# Substitutions in a minibinder against a Pedobacter DUF2059 protein

The target is a DUF2059 domain-containing protein from an unclassified Pedobacter.

Target sequence: MLKRTILSLVFIAIAFSDSYAQSKKESIKELFHLMQTDSLMDKTFSAILPSIKQSMEAQAPNAAAREKSTQAFTTVMTIAKDICKRMINEDMVDIYDRNFSEDEIREFTAFYRTPAGQKMLQVLPEIQKEIMTLMMQKYMPEMQTRIKAEMEKIQPAAPEAPAKPAAPTQKNPLNSGRKK

Starting binder sequence: SDSMIKSAVKIGLTAQKVKRAGNRLADLLNRDYADEGVTEQEIEDAARDFLLNTVALIANVLEAQAKAPRDL

A model of the two together, with the target as the first chain:
């Protein structure tokens, strides 16, 4: 009885200490796992890299150059991915630790544990693309048109046009080298 | 929301910079292997530009995800 009680208390104290010692940084790392940060990086690269590789392969002067230039580009890409992974797993954790309270980290974590939070992660990249498309195709042309119209109200754009050549002779008989 | 629009524009503009920098790097690498007078400095500059814009793009995407709970 007493030996088992002492061992149970020691085991409970060790387990409680371990649970009590969980750091804010470990909570932030769990948040980033819920946010699918690795998948996010892969999605971002997948949206950009295929067009670059396709162009590079099409422009290569021969098969040997294509193989070598592709290998060199892949090396640069591997370095970029490694740096981004280290930034996410180390530096962003430190940044969140300094900029958010533990309560705020819990709030973010609770959001991303919901089905709506998980759906937001899945659809957010598409929402961002749709917004950019609207900006470039719908609103930038309208903005350019409205800015031009407003500038014309402030500074009339029309230069003085000379009288059309159809009004000829009034130019003047009196222009014999002088003036008035 | 205003914040969501700003994030989308930043991401879109940075993605365009990554594409331009990547295409520039790819062009230089093809020309270098074809011995068309590309310097090491040009390749290094293009790789650095590509890397910096790629890091910026990832940072902007992470920032947008961090803001999403508050933008709702």
């Amino acid at each position: 009885m007493l030996k088992r009680t002492i061992l149970s208390l020691v085991f409970i104290a060790i387990a409680f200490s371990d649970s009590y010692a969980q750091s804010k940084k470990e909570s932030i790392k769990e948040l980033f796992h819920l946010m699918q940060t690795d998948s996010l990086m892969d999605k971002t690269f997948s949206a950009i890299l295929p067009s670059i590789k396709q162009s590079m392969e099409a422009q290569a002067p021969n098969a040997a150059a294509r193989e070598k230039s592709t290998q060199a580009f892949t090396t640069v890409m591997t370095i970029a991915k490694d740096i981004c992974k280290r930034m996410i797993n180390e530096d962003m954790v430190d940044i969140y630790d300094r900029n958010f309270s533990e309560d705020e980290i819990r709030e973010f974590t609770a959001f991303y544990r919901t089905p709506a939070g998980q759906k937001m992660l899945q659809v957010l990249p598409e929402i961002q693309k749709e917004i950019m498309t609207l900006m470039m195709q719908k609103y930038m042309p309208e903005m350019q048109t409205r800015i031009k119209a407003e500038m014309e109200k402030i500074q009339p754009a029309a230069p003085e046009a000379p009288a059309k050549p159809a009004a000829p002779t009034q130019k003047n008989p009196l222009n014999s080298g002088r003036k008035k | 929301s205003d914040s969501m629009i700003k994030s989308a524009v930043k991401i879109g503009l940075t993605a365009q910079k990554v594409k331009r920098a990547g295409n520039r790097l790819a062009d230089l690498l093809n020309r270098d292997y074809a011995d068309e007078g590309v310097t090491e400095q040009e390749i290094e500059d293009a790789a650095r530009d590509f890397l910096l814009n790629t890091v910026a793009l990832i940072a902007n995407v992470l920032e947008a995800q961090a803001k999403a709970p508050r933008d709702l």

All structures and binding effects described here are predicted from computer-generated interfaces, and none is measured.

## Round 1: N23T

After N23T, the binder is predicted to show parity in affinity with the parent. Asn23, on the binder's first helix, only grazes target Ile52 and Ser55, and threonine keeps just the faint Ile52 contact. Neither small polar side chain appears to contribute much in this arrangement, and Asn23 stays.

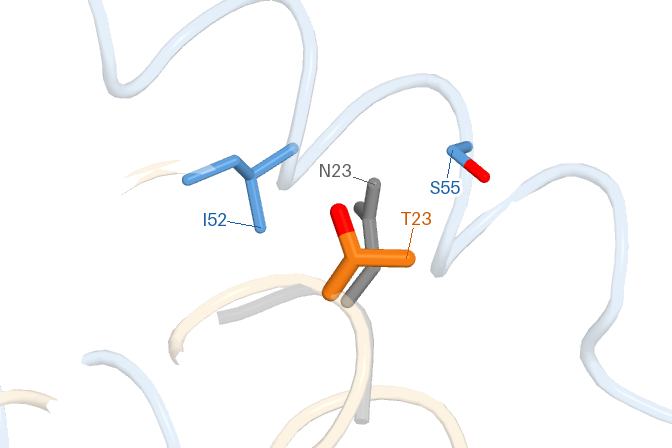
N23T near target Ile52 and Ser55, with the old side chain gray, the new one orange and target residues blue. In every panel, a dashed line is a polar contact in that particular model; some don't hold up in repeat predictions, and the text doesn't count them.

## Round 2: A68E

The predicted verdict on A68E is reduced binding. Ala68, late in the binder's second helix, lies at the edge of target Tyr112, Met120 and Leu124. Glutamate brushes only Tyr112, and binder Lys19 loses contact with target Ile48. A carboxylate is probably ill suited to this largely nonpolar patch, and the substitution is dropped.

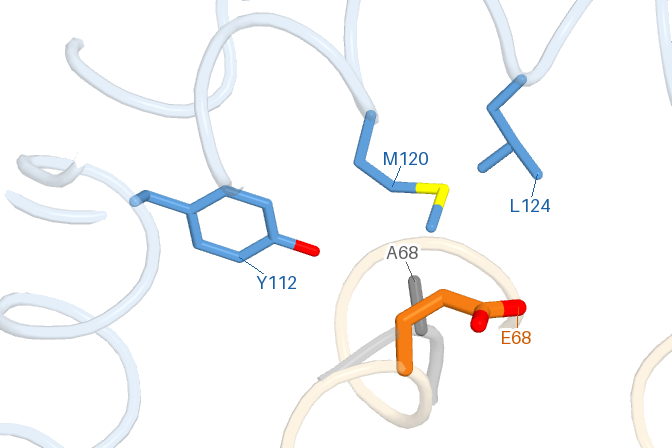
A68E with target Tyr112, Met120 and Leu124.

## Round 3: L72F

The binder with L72F is expected to match the parent. At the binder's C-terminus, Leu72 rests against target Phe111 and Met120, whereas phenylalanine holds only Met120. The aromatic ring offers no evident advantage, so leucine remains.

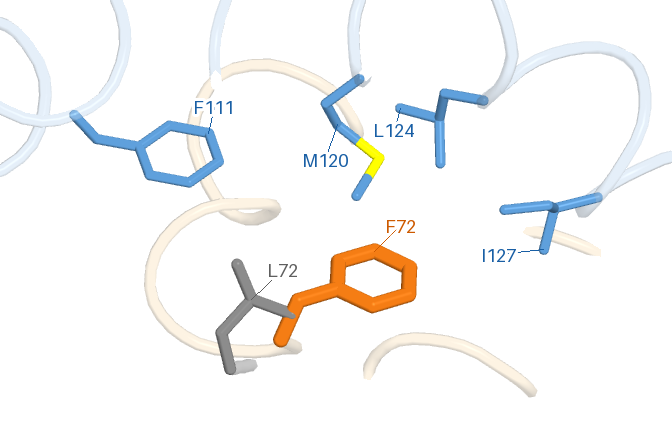
L72F with target Phe111, Met120, Leu124 and Ile127.

## Round 4: A15K

For A15K, the model expects binding to rise. Ala15, on the binder's first helix, scarcely reaches target Ile48, but lysine lies against it. Binder Leu29 also gains contact with target Met56. No salt bridge appears, so the benefit plausibly comes from lysine's long hydrocarbon stem. This variant becomes the parent.

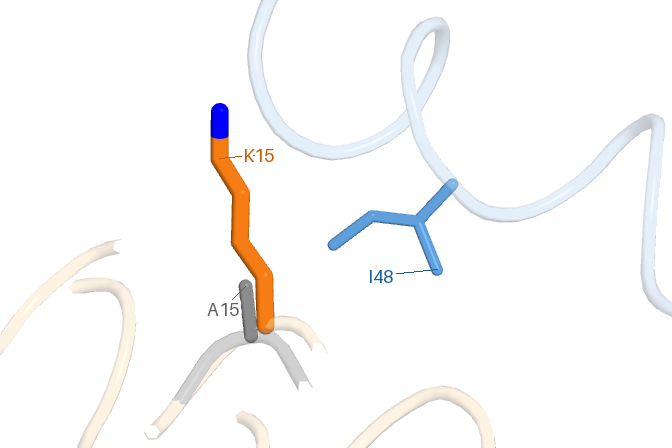
A15K beside target Ile48.

## Round 5: V9I

Binding to the target is examined for the V9I variant, and the predicted result is parity with the parent. Valine and isoleucine at this first-helix position both merely skim target Met132 and Met135, while binder Lys19 loses target Ile48. The extra carbon makes no firm contact and is not kept.

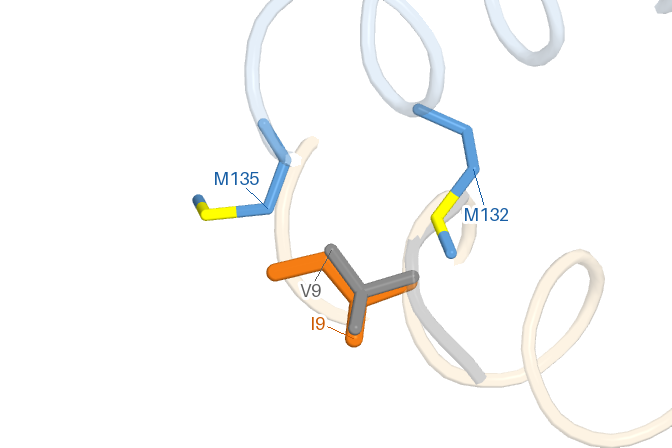
V9I near target Met132 and Met135.

## Round 6: F50A

The modeled complex suggests that F50A loosens binding relative to the parent. Phe50, on the binder's second helix, sits against target Val76 and Met77, while alanine hardly reaches Val76. Binder Leu25 also loses target Phe73 and Val76, suggesting that the ring supports a hydrophobic cluster. Gains elsewhere, including a hydrogen bond from binder Asn23 to target Ser55, do not compensate. Phe50 stays.

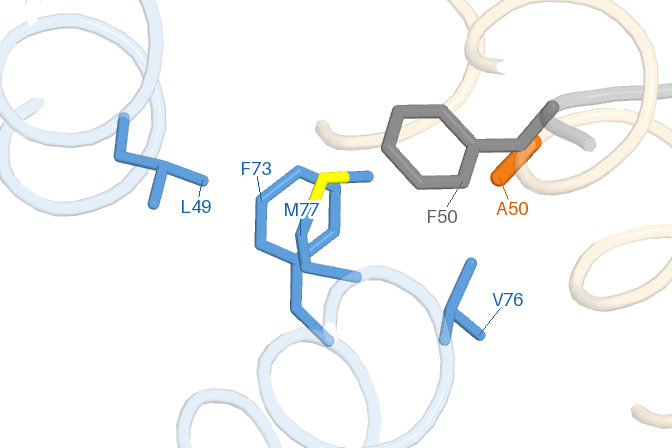
F50A with target Leu49, Phe73, Val76 and Met77.

## Round 7: A8R

After A8R, predicted affinity is level with the parent's. Ala8, early in the binder's first helix, already contacts target Gln128 and Ile131. Arginine keeps both, adds Leu124 and hydrogen-bonds to Gln128. Other contacts come and go, with binder Ile58 losing target Thr44 and binder Arg70 losing target Phe108. These losses may offset the gains, and alanine is retained.

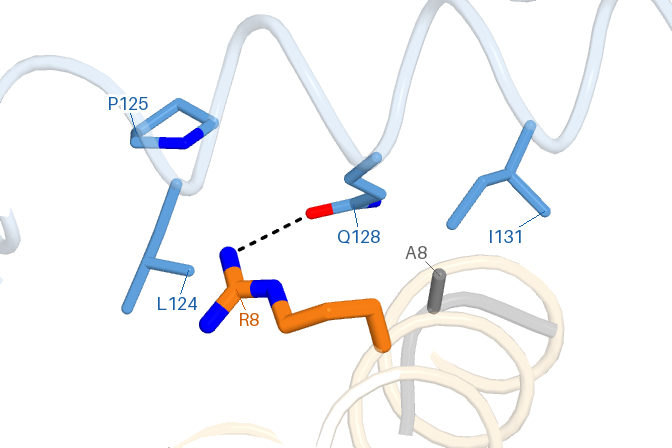
A8R with target Leu124, Pro125, Gln128 and Ile131.

## Round 8: V55M

The computed verdict on V55M is unchanged binding. Val55, on the binder's second helix, meets target Met87, and the longer methionine also reaches Ile83. However, binder Leu29, Ile58 and Leu62 lose target Met56, Met41 and Thr37, respectively. The larger side chain seems to redistribute packing without improving it, so valine stays.

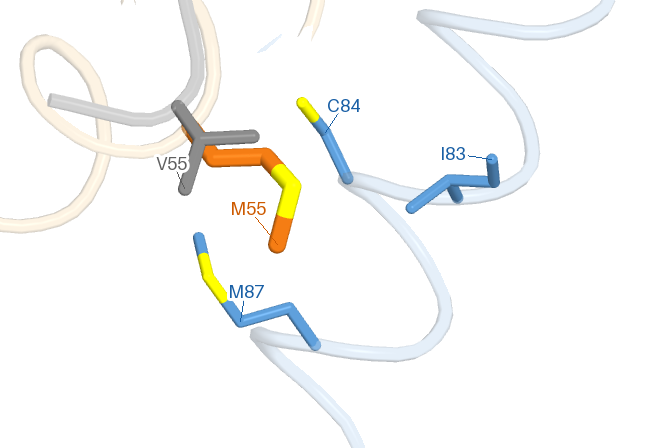
V55M with target Ile83, Cys84 and Met87.

## Round 9: V18H

The binder with V18H is predicted to outbind the parent. Val18, on the binder's first helix, contacts target Ile48, and histidine spans both Ile48 and Thr44. Its polar ring may suit this partly polar surface. Binder Phe50 also gains target Phe45 and Ile48, although binder Ile58 gives up Thr44, so the benefit may extend beyond the ring itself. His18 is carried forward.

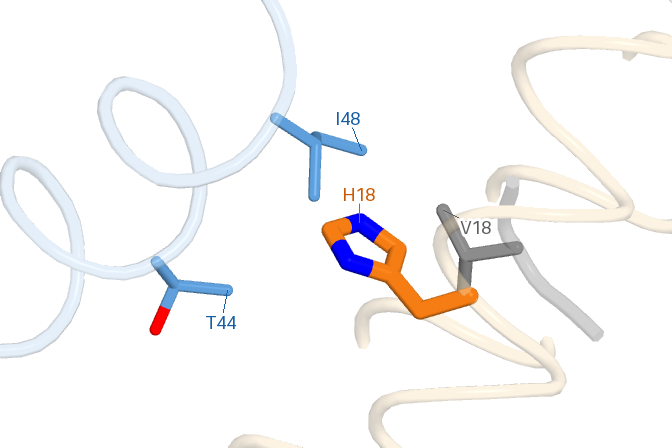
V18H with target Thr44 and Ile48.

## Round 10: K19L+A26R+Q65R

For K19L+A26R+Q65R, the model expects binding to fall. On the binder's first helix, Leu19 contacts target Ile48 as lysine did. Arg26 keeps target Met56, trades Phe73 for Ile52 and Ser55, and hydrogen-bonds to Ser55. On the second helix, Arg65 preserves glutamine's contacts and adds a hydrogen bond to the target's Met35 backbone.

Against these additions, binder Leu29 loses target Met56, and binder Asn30 loses its hydrogen bond to that residue's backbone. Crowding around Met56 is possible, but no single substitution can be blamed. None is kept.

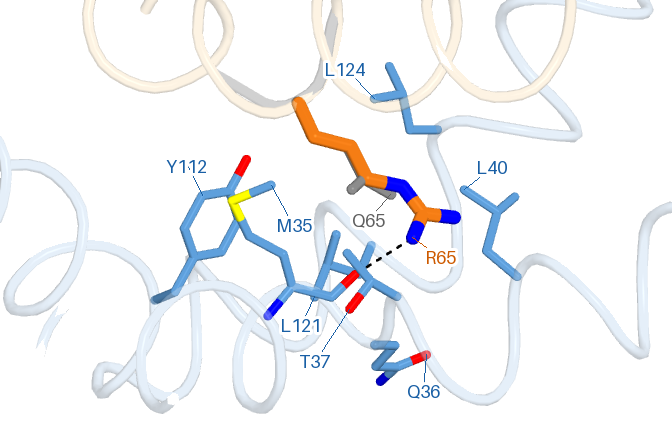
Q65R with target Met35, Gln36, Thr37, Leu40, Tyr112, Leu121 and Leu124.

## Round 11: V9I

V9I is examined again, now alongside His18, and the predicted result is parity with the parent. This time binder Ile9 settles against target Met135, which valine only skims. Even the firmer contact brings no apparent benefit, and Val9 remains.

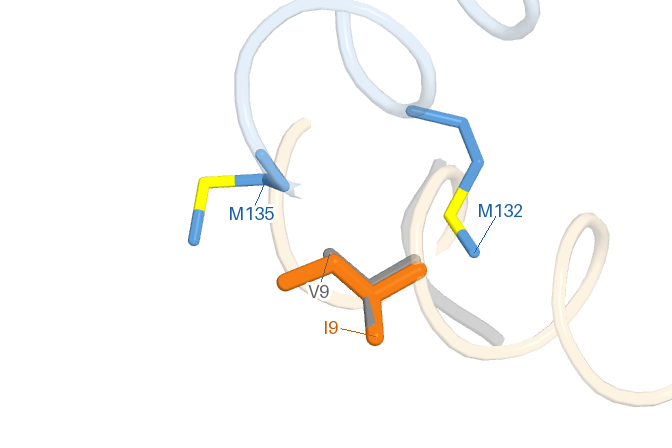
V9I with target Met132 and Met135.

## Round 12: I11M

The modeled complex suggests that I11M weakens binding relative to the parent. On the binder's first helix, methionine makes fuller contact with target Gln128 than isoleucine does, but binder His18 loses target Thr44. These contacts do not clearly explain the decline. Ile11 stays.

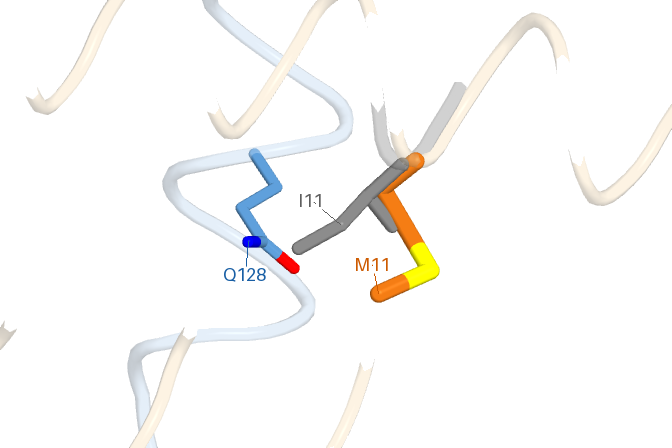
I11M beside target Gln128.

## Round 13: L51A

After L51A, the binder is predicted to gain affinity over the parent. Leu51, on the binder's second helix, presses against target Ala80 and Ile83, whereas alanine only grazes Val76 and Ala80. The binder settles into a different position, in which its Asn23 hydrogen-bonds to target Ser55 and Gln59 and its Ile11 meets target Gln128. Binder His18, Lys19 and Leu25 give up target Thr44, Ile48 and Phe73, respectively.

Leucine's bulk may have been holding the binder away from a better fit. This variant becomes the parent.

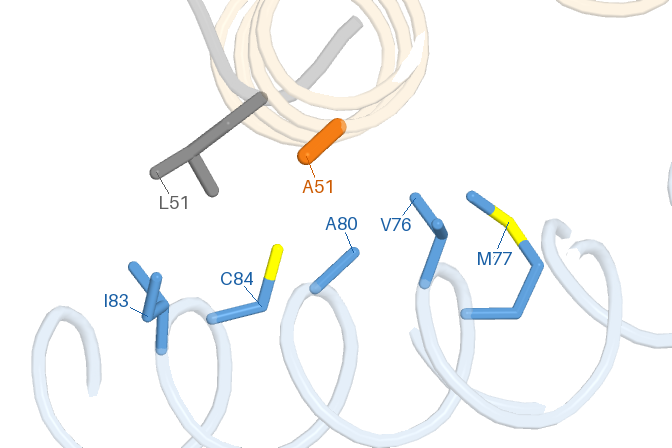
L51A with target Val76, Met77, Ala80, Ile83 and Cys84.

## Round 14: K19Q+N23D+A51L

The predicted verdict on K19Q+N23D+A51L is greatly reduced binding. Where binder Lys19 brushed target Ile52, glutamine contacts Ile48 and hydrogen-bonds to Ser51. Binder Asp23 loses both of asparagine's hydrogen bonds, and the restored Leu51 again meets target Ala80 and Ile83.

The binder moves once more, and its Asn30 loses a hydrogen bond to the target's Gln59 backbone. This largely undoes the previous round's arrangement, though the substitutions' shares cannot be separated here. All are discarded.

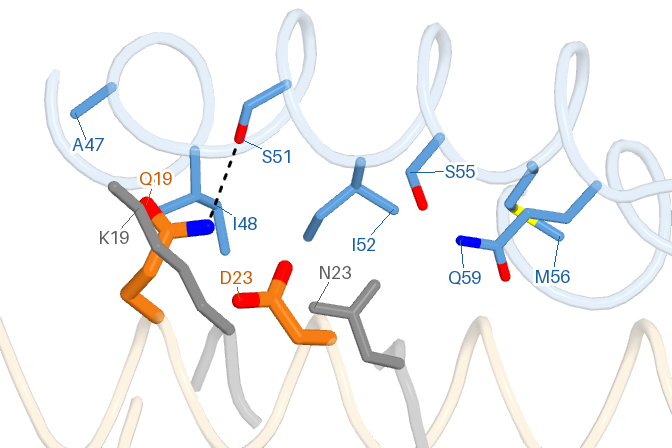
N23D and K19Q with target Ala47, Ile48, Ser51, Ile52, Ser55, Met56 and Gln59.

## Round 15: N30Y

The binder with N30Y is predicted to underperform the parent by a wide margin. Asn30, late in the binder's first helix, hydrogen-bonds to the target's Gln59 backbone and touches Pro61. Tyrosine spreads across target Met56, Gln59, Ala60, Pro61, Ala65 and Ser69, hydrogen-bonding instead to Ser69 and the Met56 backbone.

Binder Leu25 and Phe50, however, both lose target Met56. The ring may displace more valuable packing than it supplies, and Asn30 stays.

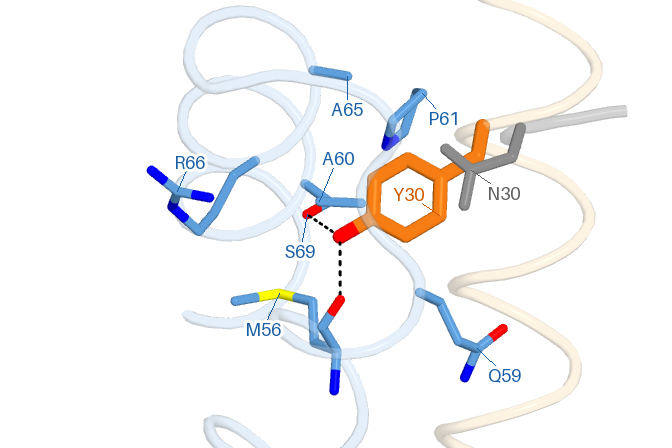
N30Y with target Met56, Gln59, Ala60, Pro61, Ala65, Arg66 and Ser69.

## Round 16: N30W

For N30W, the model expects binding to fall sharply. Tryptophan covers the same target residues as tyrosine but forms no hydrogen bond. Binder Leu25 and Phe50 again lose target Met56, and binder Asn23 loses its bond to target Gln59. Together, the two aromatic variants suggest that this site beside a target loop suits a compact polar residue. Asparagine is retained.

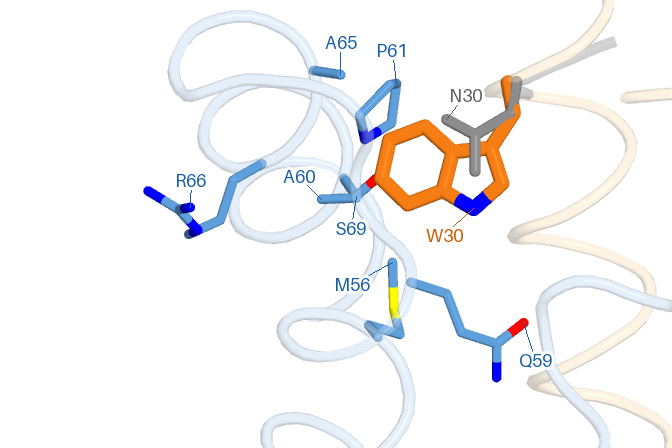
N30W with target Met56, Gln59, Ala60, Pro61, Ala65, Arg66 and Ser69.

## Round 17: N23D

Binding is examined for N23D alone, and the predicted result is a large loss relative to the parent. Binder Asp23 keeps the hydrogen bond to target Ser55 but not the one to Gln59, and binder Leu25 and Phe50 lose target Met56. Aspartate lacks the amide's hydrogen-bond donor and adds a charge, either of which could be costly.

This substitution could explain much of the decline in round 14. Threonine was probably tolerated in round 1 because position 23 was then only loosely engaged. Asn23 stays.

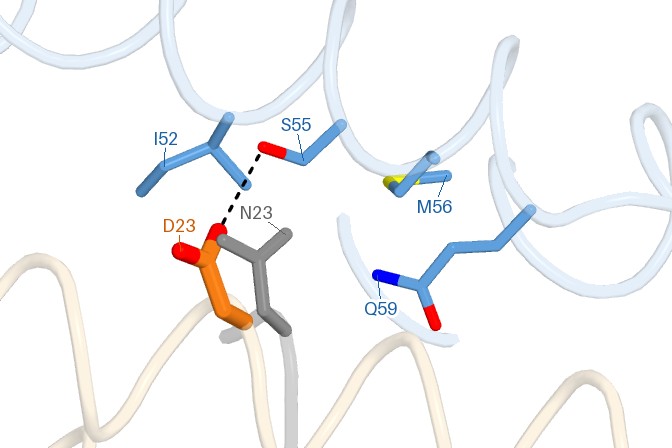
N23D with target Ile52, Ser55, Met56 and Gln59.

## Round 18: H18V+A56M+A68L

The modeled complex suggests that H18V+A56M+A68L tightens binding relative to the parent. Binder position 18 returns to valine and exchanges target Ile48 for Ile52, while binder Lys15 and Leu57 gain target Ile48 and Thr44, respectively. Binder position 56 makes no lasting target contact as either alanine or methionine.

Where binder Ala68 met only target Met120, leucine nestles among Phe111, Tyr112, Met120 and Leu124. A nonpolar side chain here fits with glutamate's predicted loss in round 2, but no variant isolates its contribution. All three substitutions are kept.

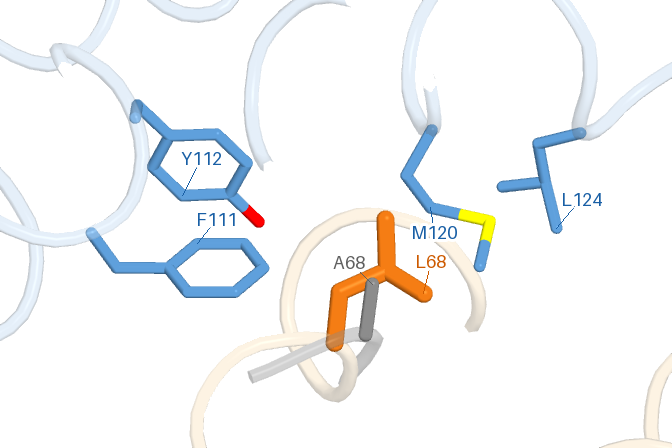
A68L with target Phe111, Tyr112, Met120 and Leu124.

## The design with A15K+L51A+A56M+A68L

The round 18 variant is the best overall. It has a confidently modeled interface and is predicted to bind far better than the starting design.

Final binder sequence: SDSMIKSAVKIGLTKQKVKRAGNRLADLLNRDYADEGVTEQEIEDAARDFALNTVMLIANVLEAQAKLPRDL

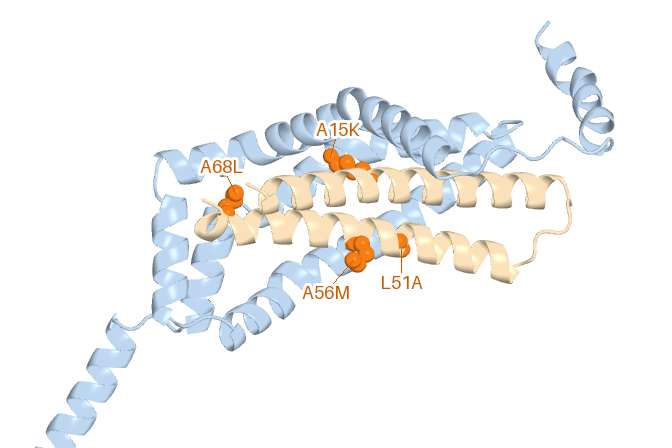
The whole final complex, with the target pale blue, the binder pale orange and side chains that differ from the start as orange spheres.

## What the target wants from a binder

The predictions favor a mostly hydrophobic second helix. Binder Phe50 lies among target Ile52, Met56, Phe73, Val76 and Met77, and a small residue beside it at position 51 appears to improve the fit. Binder Thr54, Val55, Leu57, Ile58, Val61 and Leu62 continue the contact surface. Near the C-terminus, binder Leu68, Pro69 and Leu72 cover the patch around target Phe111, Tyr112 and Met120. Binder Gln65 adds hydrogen bonds, and Arg70 forms salt bridges with target Glu104 and Glu107. Many of these positions were never varied, so their roles rest on modeled contacts alone.

On the first helix, the predictions favor a long side chain at position 15 to reach target Ile48, and small neutral amides at positions 23 and 30 to hydrogen-bond with target Ser55 and Gln59. Binder Leu25 and Phe50 are best kept against target Met56.

The predictions disfavor acidic residues at binder positions 23 and 68, large aromatics at 30, methionine at 11 and removal of the ring at 50. Added bulk at 8, 9, 55 or 72 brings no predicted gain. A new contact appears useful only when the rest of the interface accommodates it.